User: The target is a JAB1/MPN/MOV34 metalloenzyme domain-containing protein from Chloroflexota.

Target sequence: MEQQAIPYLALEKGAQEALLDDVSQRAEIEACGVLLGQMDMDGNWLVEQAQPLQNTAGSPVYFEFEPGELLETELLHSGSVIGVYHSHPTGFPRASQTDRDNMQRVNLEQQIPWVWLIISGPFDAGFLQRAQGSLAAAPLIAYHHFEGVGLKNIPIHLA

Starting binder: MLDVDVENFTDEDLEKLVDKAKELRDAGNFEELEKLLKELFEILKEVKKINKDEVEFTDSEKELIPLIVEFLPERFRYVR

The predicted pose of the binder on its target:
């Protein structure tokens, strides 16, 4: 069979727990960090863990990595950084224009095949307990910018 | 393009290349500096992949990191 399956993003339990912890701890700003795992032979993103990184903007409406921290993270987890996440604590359920521009720059111009995960709030005081370890408790959307096609939503599978 | 054997790449090898990068910086040869730094980053990724149990940076890696950050800002400046 030469038919190409549509790639998906799979989040293991450990990744879901790390993401829930981060978005609840940084509920007033955009939480952000890297997705750790591997890509399989079909191009699916199999996310096993997430690592929070500093948001130097400290903003509820955008994020910025500290470049040295990102560089060090990519080196220490060489081959395992397969994506980036951030939160929208305001509840906006889609990528902003700024998010879309960044996804195009990285996926297309830099040829880095990261998947992008956005987790939308609000993340009130009861959120973590209601979630019971599952990211299904929050609106989720994932993206990848494909050469020749543009930005596409990526199906999300929660383990 | 650097012709490097990543399996035998030592910190002394990296030190010499970092020194070359500093010479290019001091001479104002930023085009060649950026080319060298991009190649060094790719080499170091492969070296770290082979030596994935090492969790600390060497002295030469610690000197290289701020050069990459300063002179390859678009690669590692993820904004918004």
């Amino acid at each position: 069979m030469e038919q190409q399956a549509i790639p998906y993003l799979a989040l293991e339990k450990g990744a879901q727990e790390a993401l829930l912890d981060d978005v609840s701890q940084r509920a007033e700003i955009e939480a952000c960090g890297v997705l750790l795992g591997q890509m399989d032979m079909d191009g699916n993103w199999l996310v096993e863990q997430a690592q929070p990184l500093q948001n130097t903007a400290g903003s509820p409406v955008y994020f910025e990595f500290e470049p040295g921290e990102l560089l060090e993270t990519e080196l220490l987890h060489s081959g395992s950084v397969i994506g980036v996440y951030h939160s929208h604590p305001t509840g906006f359920p889609r990528a902003s224009q700024t998010d879309r521009d960044n996804m195009q720059r990285v996926n297309l111009e830099q040829q880095i095949p990261w998947v992008w995960l956005i987790i939308s709030g609000p993340f009130d005081a009861g959120f973590l307990q209601r979630a019971q370890g599952s990211l299904a408790a929050a609106p989720l959307i994932a993206y990848h910018h494909f050469e020749g096609v543009g930005l596409k939503n990526i199906p999300i599978h929660l383990a | 393009m650097l012709d490097v054997d990543v399996e035998n790449f030592t910190d002394e090898d990296l030190e010499k290349l970092v020194d070359k990068a500093k010479e290019l910086r001091d001479a104002g040869n930023f085009e060649e500096l950026e080319k060298l730094l991009k190649e060094l980053f790719e080499i170091l990724k492969e070296v770290k992949k082979i030596n994935k149990d090492e969790v600390e940076f060497t002295d030469s890696e610690k000197e290289l990191i701020p050069l990459i950050v300063e002179f390859l800002p678009e690669r590692f400046r993820y904004v918004r």

All structures and changes in binding here are predictions, not measurements.

Is K48R/E74D an upgrade?

Advisor: Yes, a predicted upgrade. In the binder's second helix, R48 rests against target L75, which K48 only grazed. The shorter loop residue D74 keeps a backbone hydrogen bond to target Q110 but loses one to R105. Arginine's broader reach may help, though neither edit is tested alone. This mutant becomes the parent sequence.

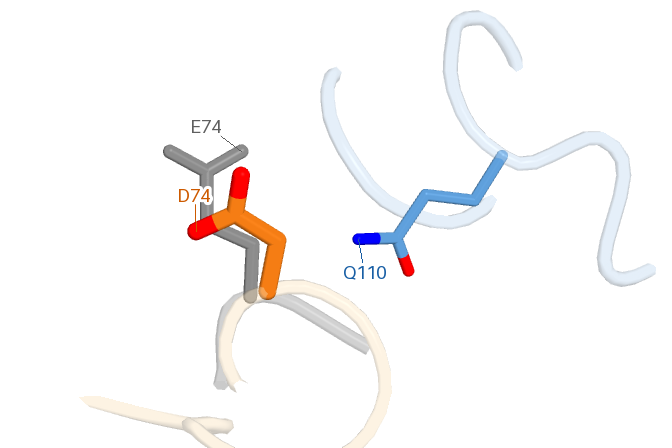
E74D beside target Q110, with old side chains gray, new ones orange and target residues blue. Each close-up shows one of several predicted models, with close polar atoms joined by dashes; only those that persist from model to model count as bonds in the text.

User: In which direction does L44Y/I68V/V79P push binding?

Advisor: Sharply downward, as modelled. Binder positions 44 and 68 keep their contacts, but V79, in the binder's tail, lay against target F65 and W116, whereas P79 only brushes N102. Proline's constrained backbone may bend the tail away from that aromatic surface.

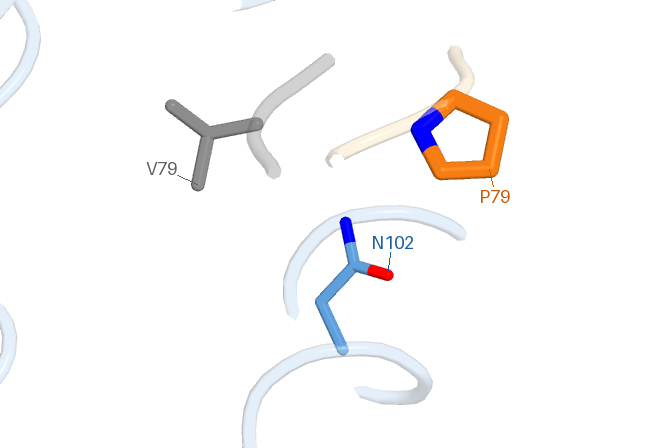
V79P near target N102, with the old binder overlaid on the new pose.

User: What happens to binding in the K45E/F76W mutant?

Advisor: It is expected to go down. E45, in the second helix, keeps its backbone hydrogen bond to target S78 but brings a negative charge near target E74, suggesting repulsion. In the tail, W76 meets target P67, L70 and L71 just as F76 did, so its bulk adds no partners.

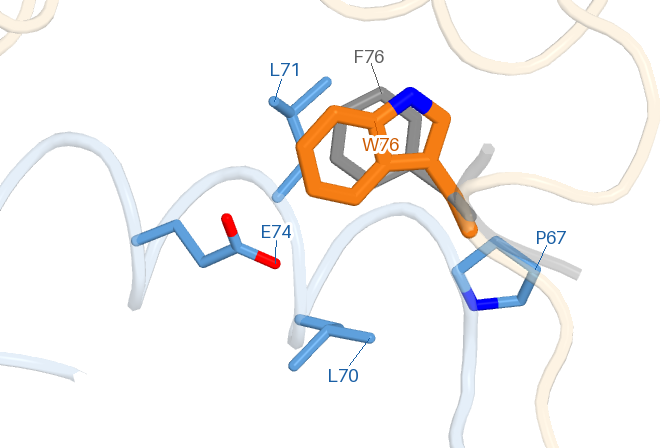
F76W with target P67, L70, L71 and E74.

User: Is L44M/K45Y/Y78E worth synthesizing if my goal is tighter predicted binding?

Advisor: No, it is predicted to bind worse. Binder Y78 lay against target F65, V106, W114 and W116, while E78 makes only a backbone hydrogen bond to R105. Losing that hydrophobic contact probably outweighs Y45's new hydrogen bond to the target's G79 backbone. M44, like L44, hardly reaches target L75.

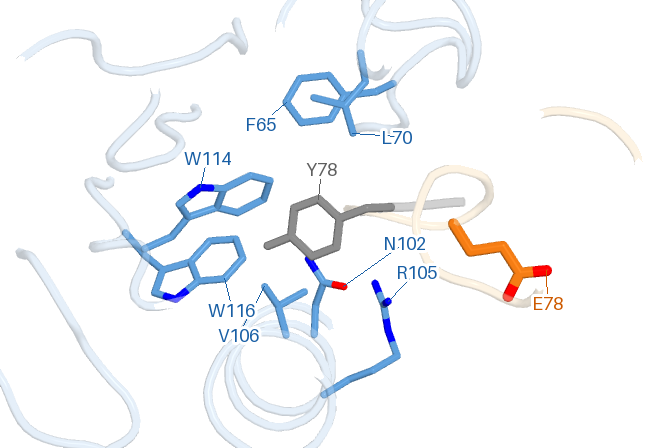
Y78E with target F65, L70, N102, R105, V106, W114 and W116.

User: Is I68D/F76M an upgrade?

Advisor: No, a large predicted downgrade. I68, in the binder's third helix, and F76 both covered target L71. The mutant cannot be placed reliably, so its contacts are unknown, but burying aspartate against leucine would plausibly be costly.

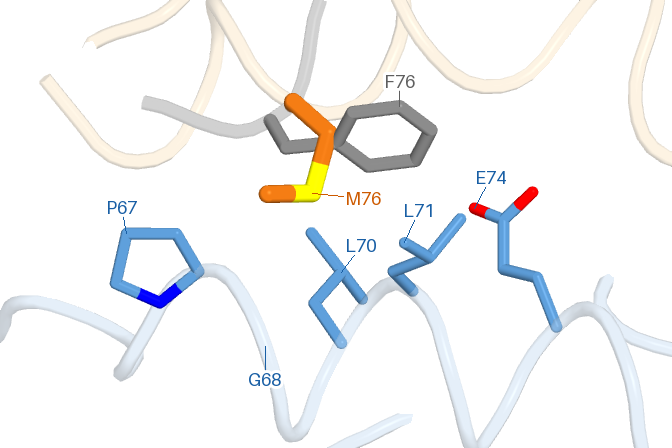
F76M with target P67, G68, L70, L71 and E74.

User: In which direction does E54P/F76I/Y78F push binding?

Advisor: Nowhere much; predicted binding stays put. Binder I76 keeps target P67 and L71 but loses L70, while F78 retains the tyrosine's partners and adds F63, L70 and N102. These changes may offset each other. Loop position 54 stays marginal, and the parent sequence stands.

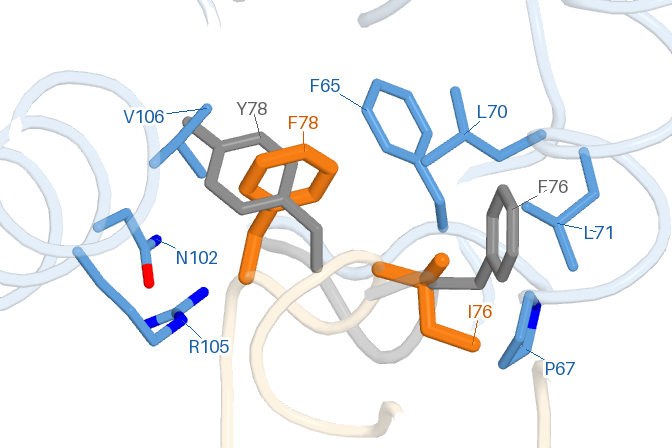
Y78F and F76I with target F65, P67, L70, L71, N102, R105 and V106.

User: What happens to binding in the K49R/V69T mutant?

Advisor: It is predicted to go up. Binder R49 lies along target S78 and G79, as lysine did. T69, in the third helix, keeps valine's contact with target P67 and adds L71. Threonine is similar in shape and may sit more snugly, but the credit is shared. Both edits join the parent sequence.

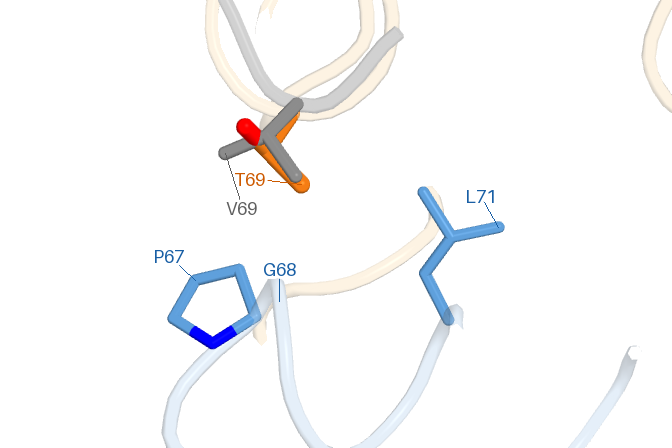
V69T with target P67, G68 and L71.

User: Is P73R/F76Y worth synthesizing, if I want a design predicted to bind more tightly?

Advisor: No, it is expected to bind worse. Binder loop position 73 makes no lasting contact either way. Y76 keeps target P67 and L70 but loses L71, and binder Y78 loses target W116. The added hydroxyl may suit this nonpolar patch poorly.

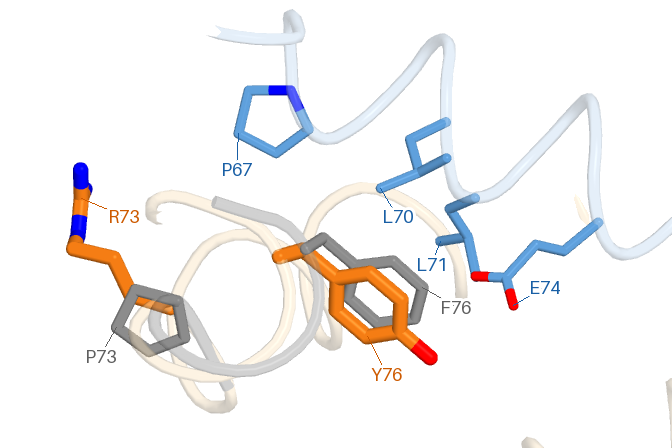
F76Y and P73R with target P67, L70, L71 and E74.

User: Is E34Q/F76Y an upgrade?

Advisor: No, a predicted downgrade. Binder position 34 has no stable target contact before or after. Y76 now meets target L71 and E74, giving up P67 and L70, and Y78 again loses W116. Two declines sharing F76Y point toward the tyrosine.

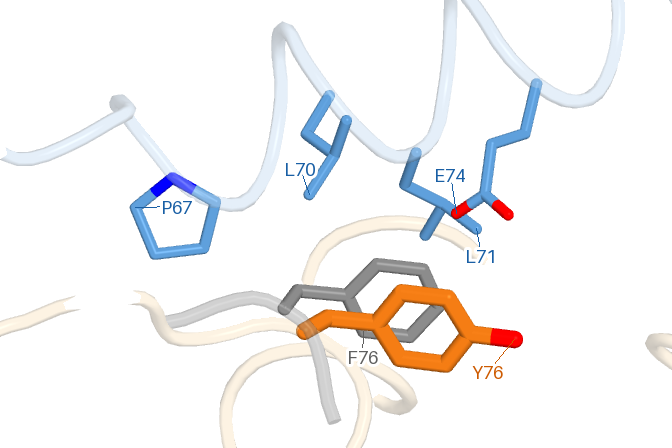
F76Y with target P67, L70, L71 and E74.

User: In which direction does R48I/R75F push binding?

Advisor: Steeply downward in the prediction. Binder I48 still touches target L75. However, the binder's R75 formed a salt bridge with target E74 and leaned on I112, and F75 does neither. Losing that charge pair is a likely cause.

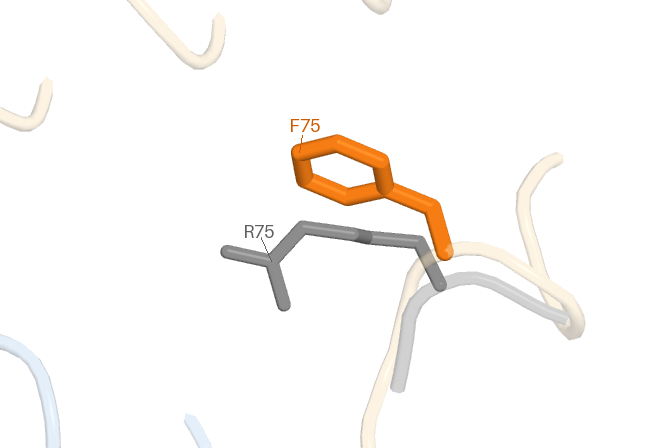
R75F, with the old binder overlaid on the new pose and no target residue near enough to draw.

User: What happens to binding in the R48M/R75E mutant?

Advisor: It is predicted to drop a long way. Binder M48 adds target L76 to its L75 contact, but E75 loses both the salt bridge and target I112. An acid here would probably be repelled by target E74.

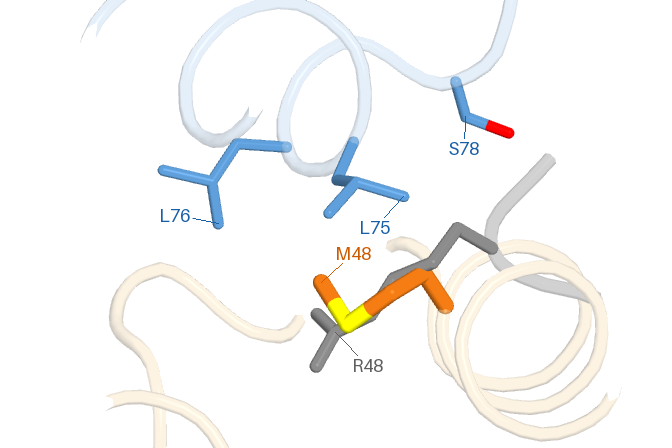
R48M with target L75, L76 and S78.

User: Is E46I/F76Q worth synthesizing if I am after tighter predicted binding?

Advisor: No, it is expected to bind much worse. Binder I46 loses only a faint touch on target S78, but Q76 leaves the P67, L70 and L71 patch entirely, and binder R75 slips off target I112. A polar amide seems a poor substitute for the ring.

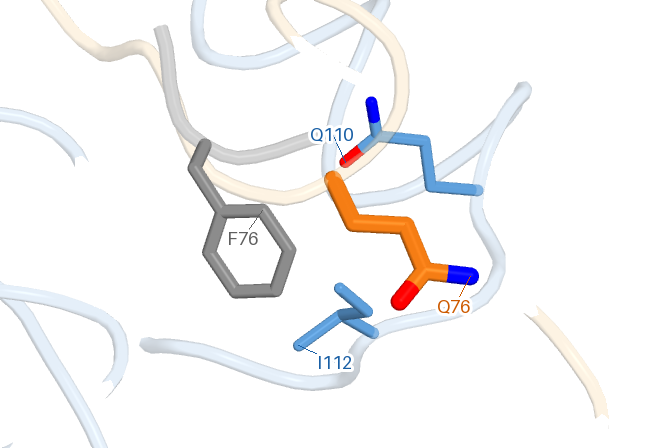
F76Q near target Q110 and I112, with the old binder overlaid on the new pose.

User: Is R48M/R77T an upgrade?

Advisor: No, a large predicted downgrade. Binder M48 again reaches target L75 and L76. T77 loses R77's backbone hydrogen bond to target R105 and only skims P67, while binder Y78 loses W116. The tail may have shifted, although all three mutants replacing R48 fall sharply, so that edit could matter too.

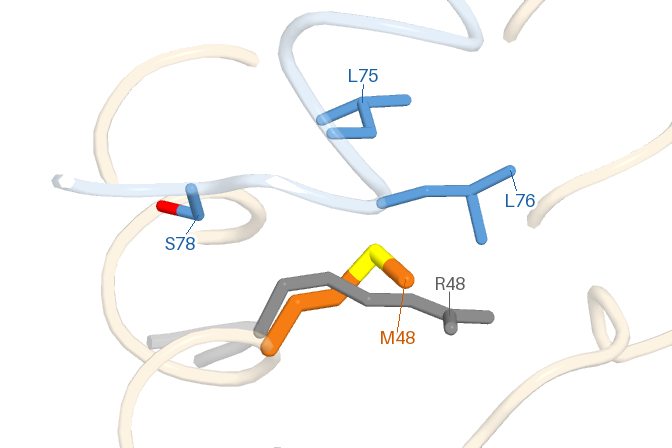
R48M with target L75, L76 and S78.

User: In which direction does F57T/R75M/F76K push binding?

Advisor: Far downward, as computed. Binder loop residue F57 covered target E72, L75 and L76; T57 hydrogen-bonds to E72 but abandons both leucines. M75 loses the salt bridge, and K76 keeps just a trace of contact with target L70. Any of these losses could contribute.

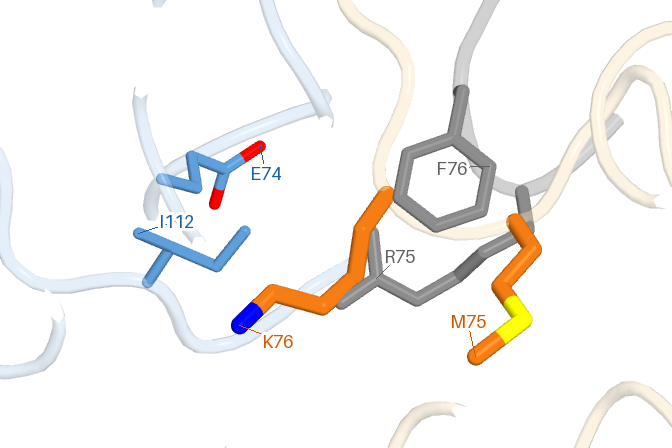
F76K and R75M near target E74 and I112, with the old binder overlaid on the new pose.

User: What happens to binding in the L44V/I68H mutant?

Advisor: It is expected to fall steeply. Binder V44 and H68 still touch target L75 and L71, respectively, though D74 loses its bond to target Q110. The contacts explain little here; smaller valine and more polar histidine may cover those leucines less well.

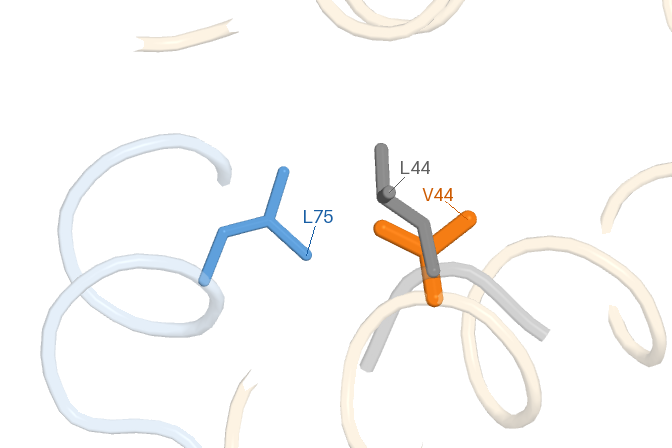
L44V beside target L75.

User: Is L44F/D74N/F76I worth synthesizing, going by its predicted binding?

Advisor: No, it is predicted to bind far worse. Binder F44 keeps target L75, but N74 loses the backbone hydrogen bonds that D74 makes to target R105 and Q110 in the current parent sequence. I76 retains only target L71, and R75's salt bridge disappears. F76I was tolerated alongside Y78F, so its effect may depend on its neighbors.

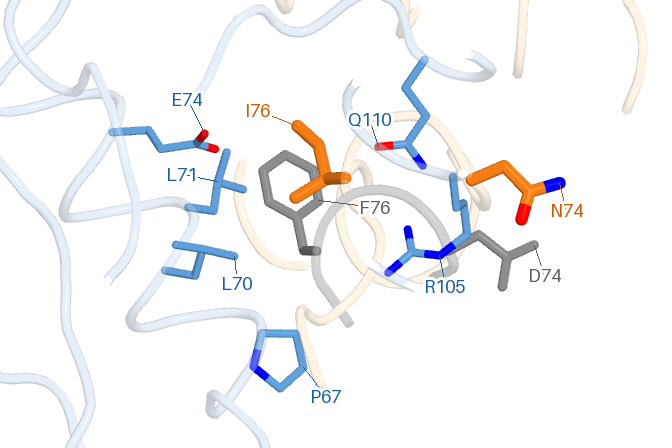
F76I and D74N with target P67, L70, L71, E74, R105 and Q110.

User: Is F41L/P73R/V79I an upgrade?

Advisor: Yes, a predicted upgrade, though the contacts don't readily explain it. Binder F41 touched target L71, E74 and L75, while L41 only grazes L71. R73 finds no lasting partner, and I79 keeps target E64 but loses a backbone hydrogen bond to N102. Binder I65 gains target E72 and L75, but it also does so in some mutants predicted to be weaker. All three edits enter the parent sequence.

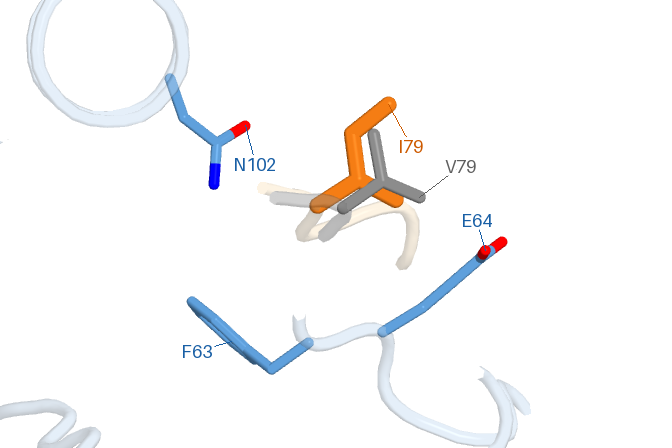
V79I with target F63, E64 and N102.

User: In which direction does K52V/F57L push binding?

Advisor: Strongly downward, as modelled. In the binder's loop, V52 cannot make K52's hydrogen bond to target S80. L57 still meets target E72, L75 and L76, but perhaps covers them less fully than an aromatic ring.

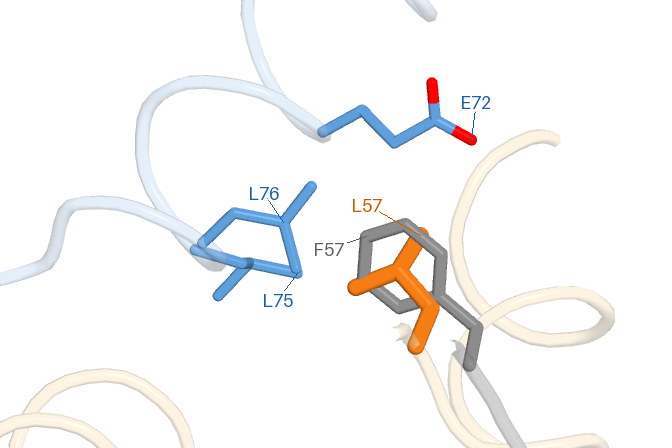
F57L with target E72, L75 and L76.

User: Which design comes out best, and what does this target want?

Advisor: The best carries F41L/K48R/K49R/V69T/P73R/E74D/V79I. It is predicted to bind far better than the start, with a confidently modelled interface.

Final sequence: MLDVDVENFTDEDLEKLVDKAKELRDAGNFEELEKLLKELLEILKEVRRINKDEVEFTDSEKELIPLITEFLRDRFRYIR

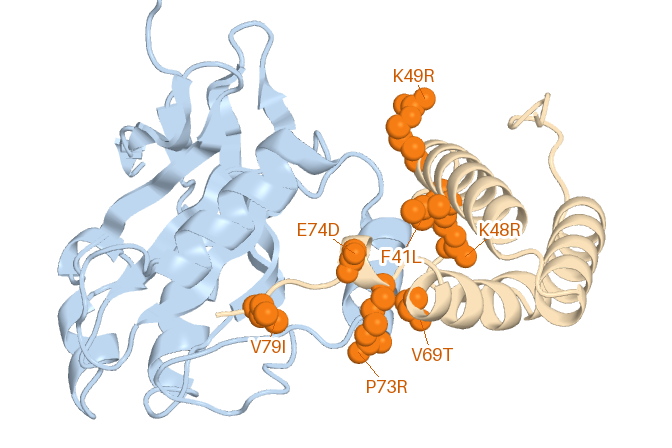
The final complex, target pale blue and binder pale orange, with side chains changed from the start as orange spheres.

Edits always came in groups, so preferences at single positions are inferences. The predictions favor nonpolar cover for the target helix bearing L71 and L75, supplied by binder L44, F57, I65 and I68, with T69 beside target P67. In the tail, they favor F76 against target P67, L70 and L71, and tyrosine or phenylalanine at 78 against target F65, V106, W114 and W116.

Around these patches, they favor binder R75 paired with target E74, backbone hydrogen bonds from D74 and R77 to the target's R105 and Q110 region, R48 and R49 along target L75 and S78, and K52 reaching target S80. They disfavor acids at binder positions 45, 75 and 78, polar residues at 68 and 76, smaller side chains at 57, and proline at 79.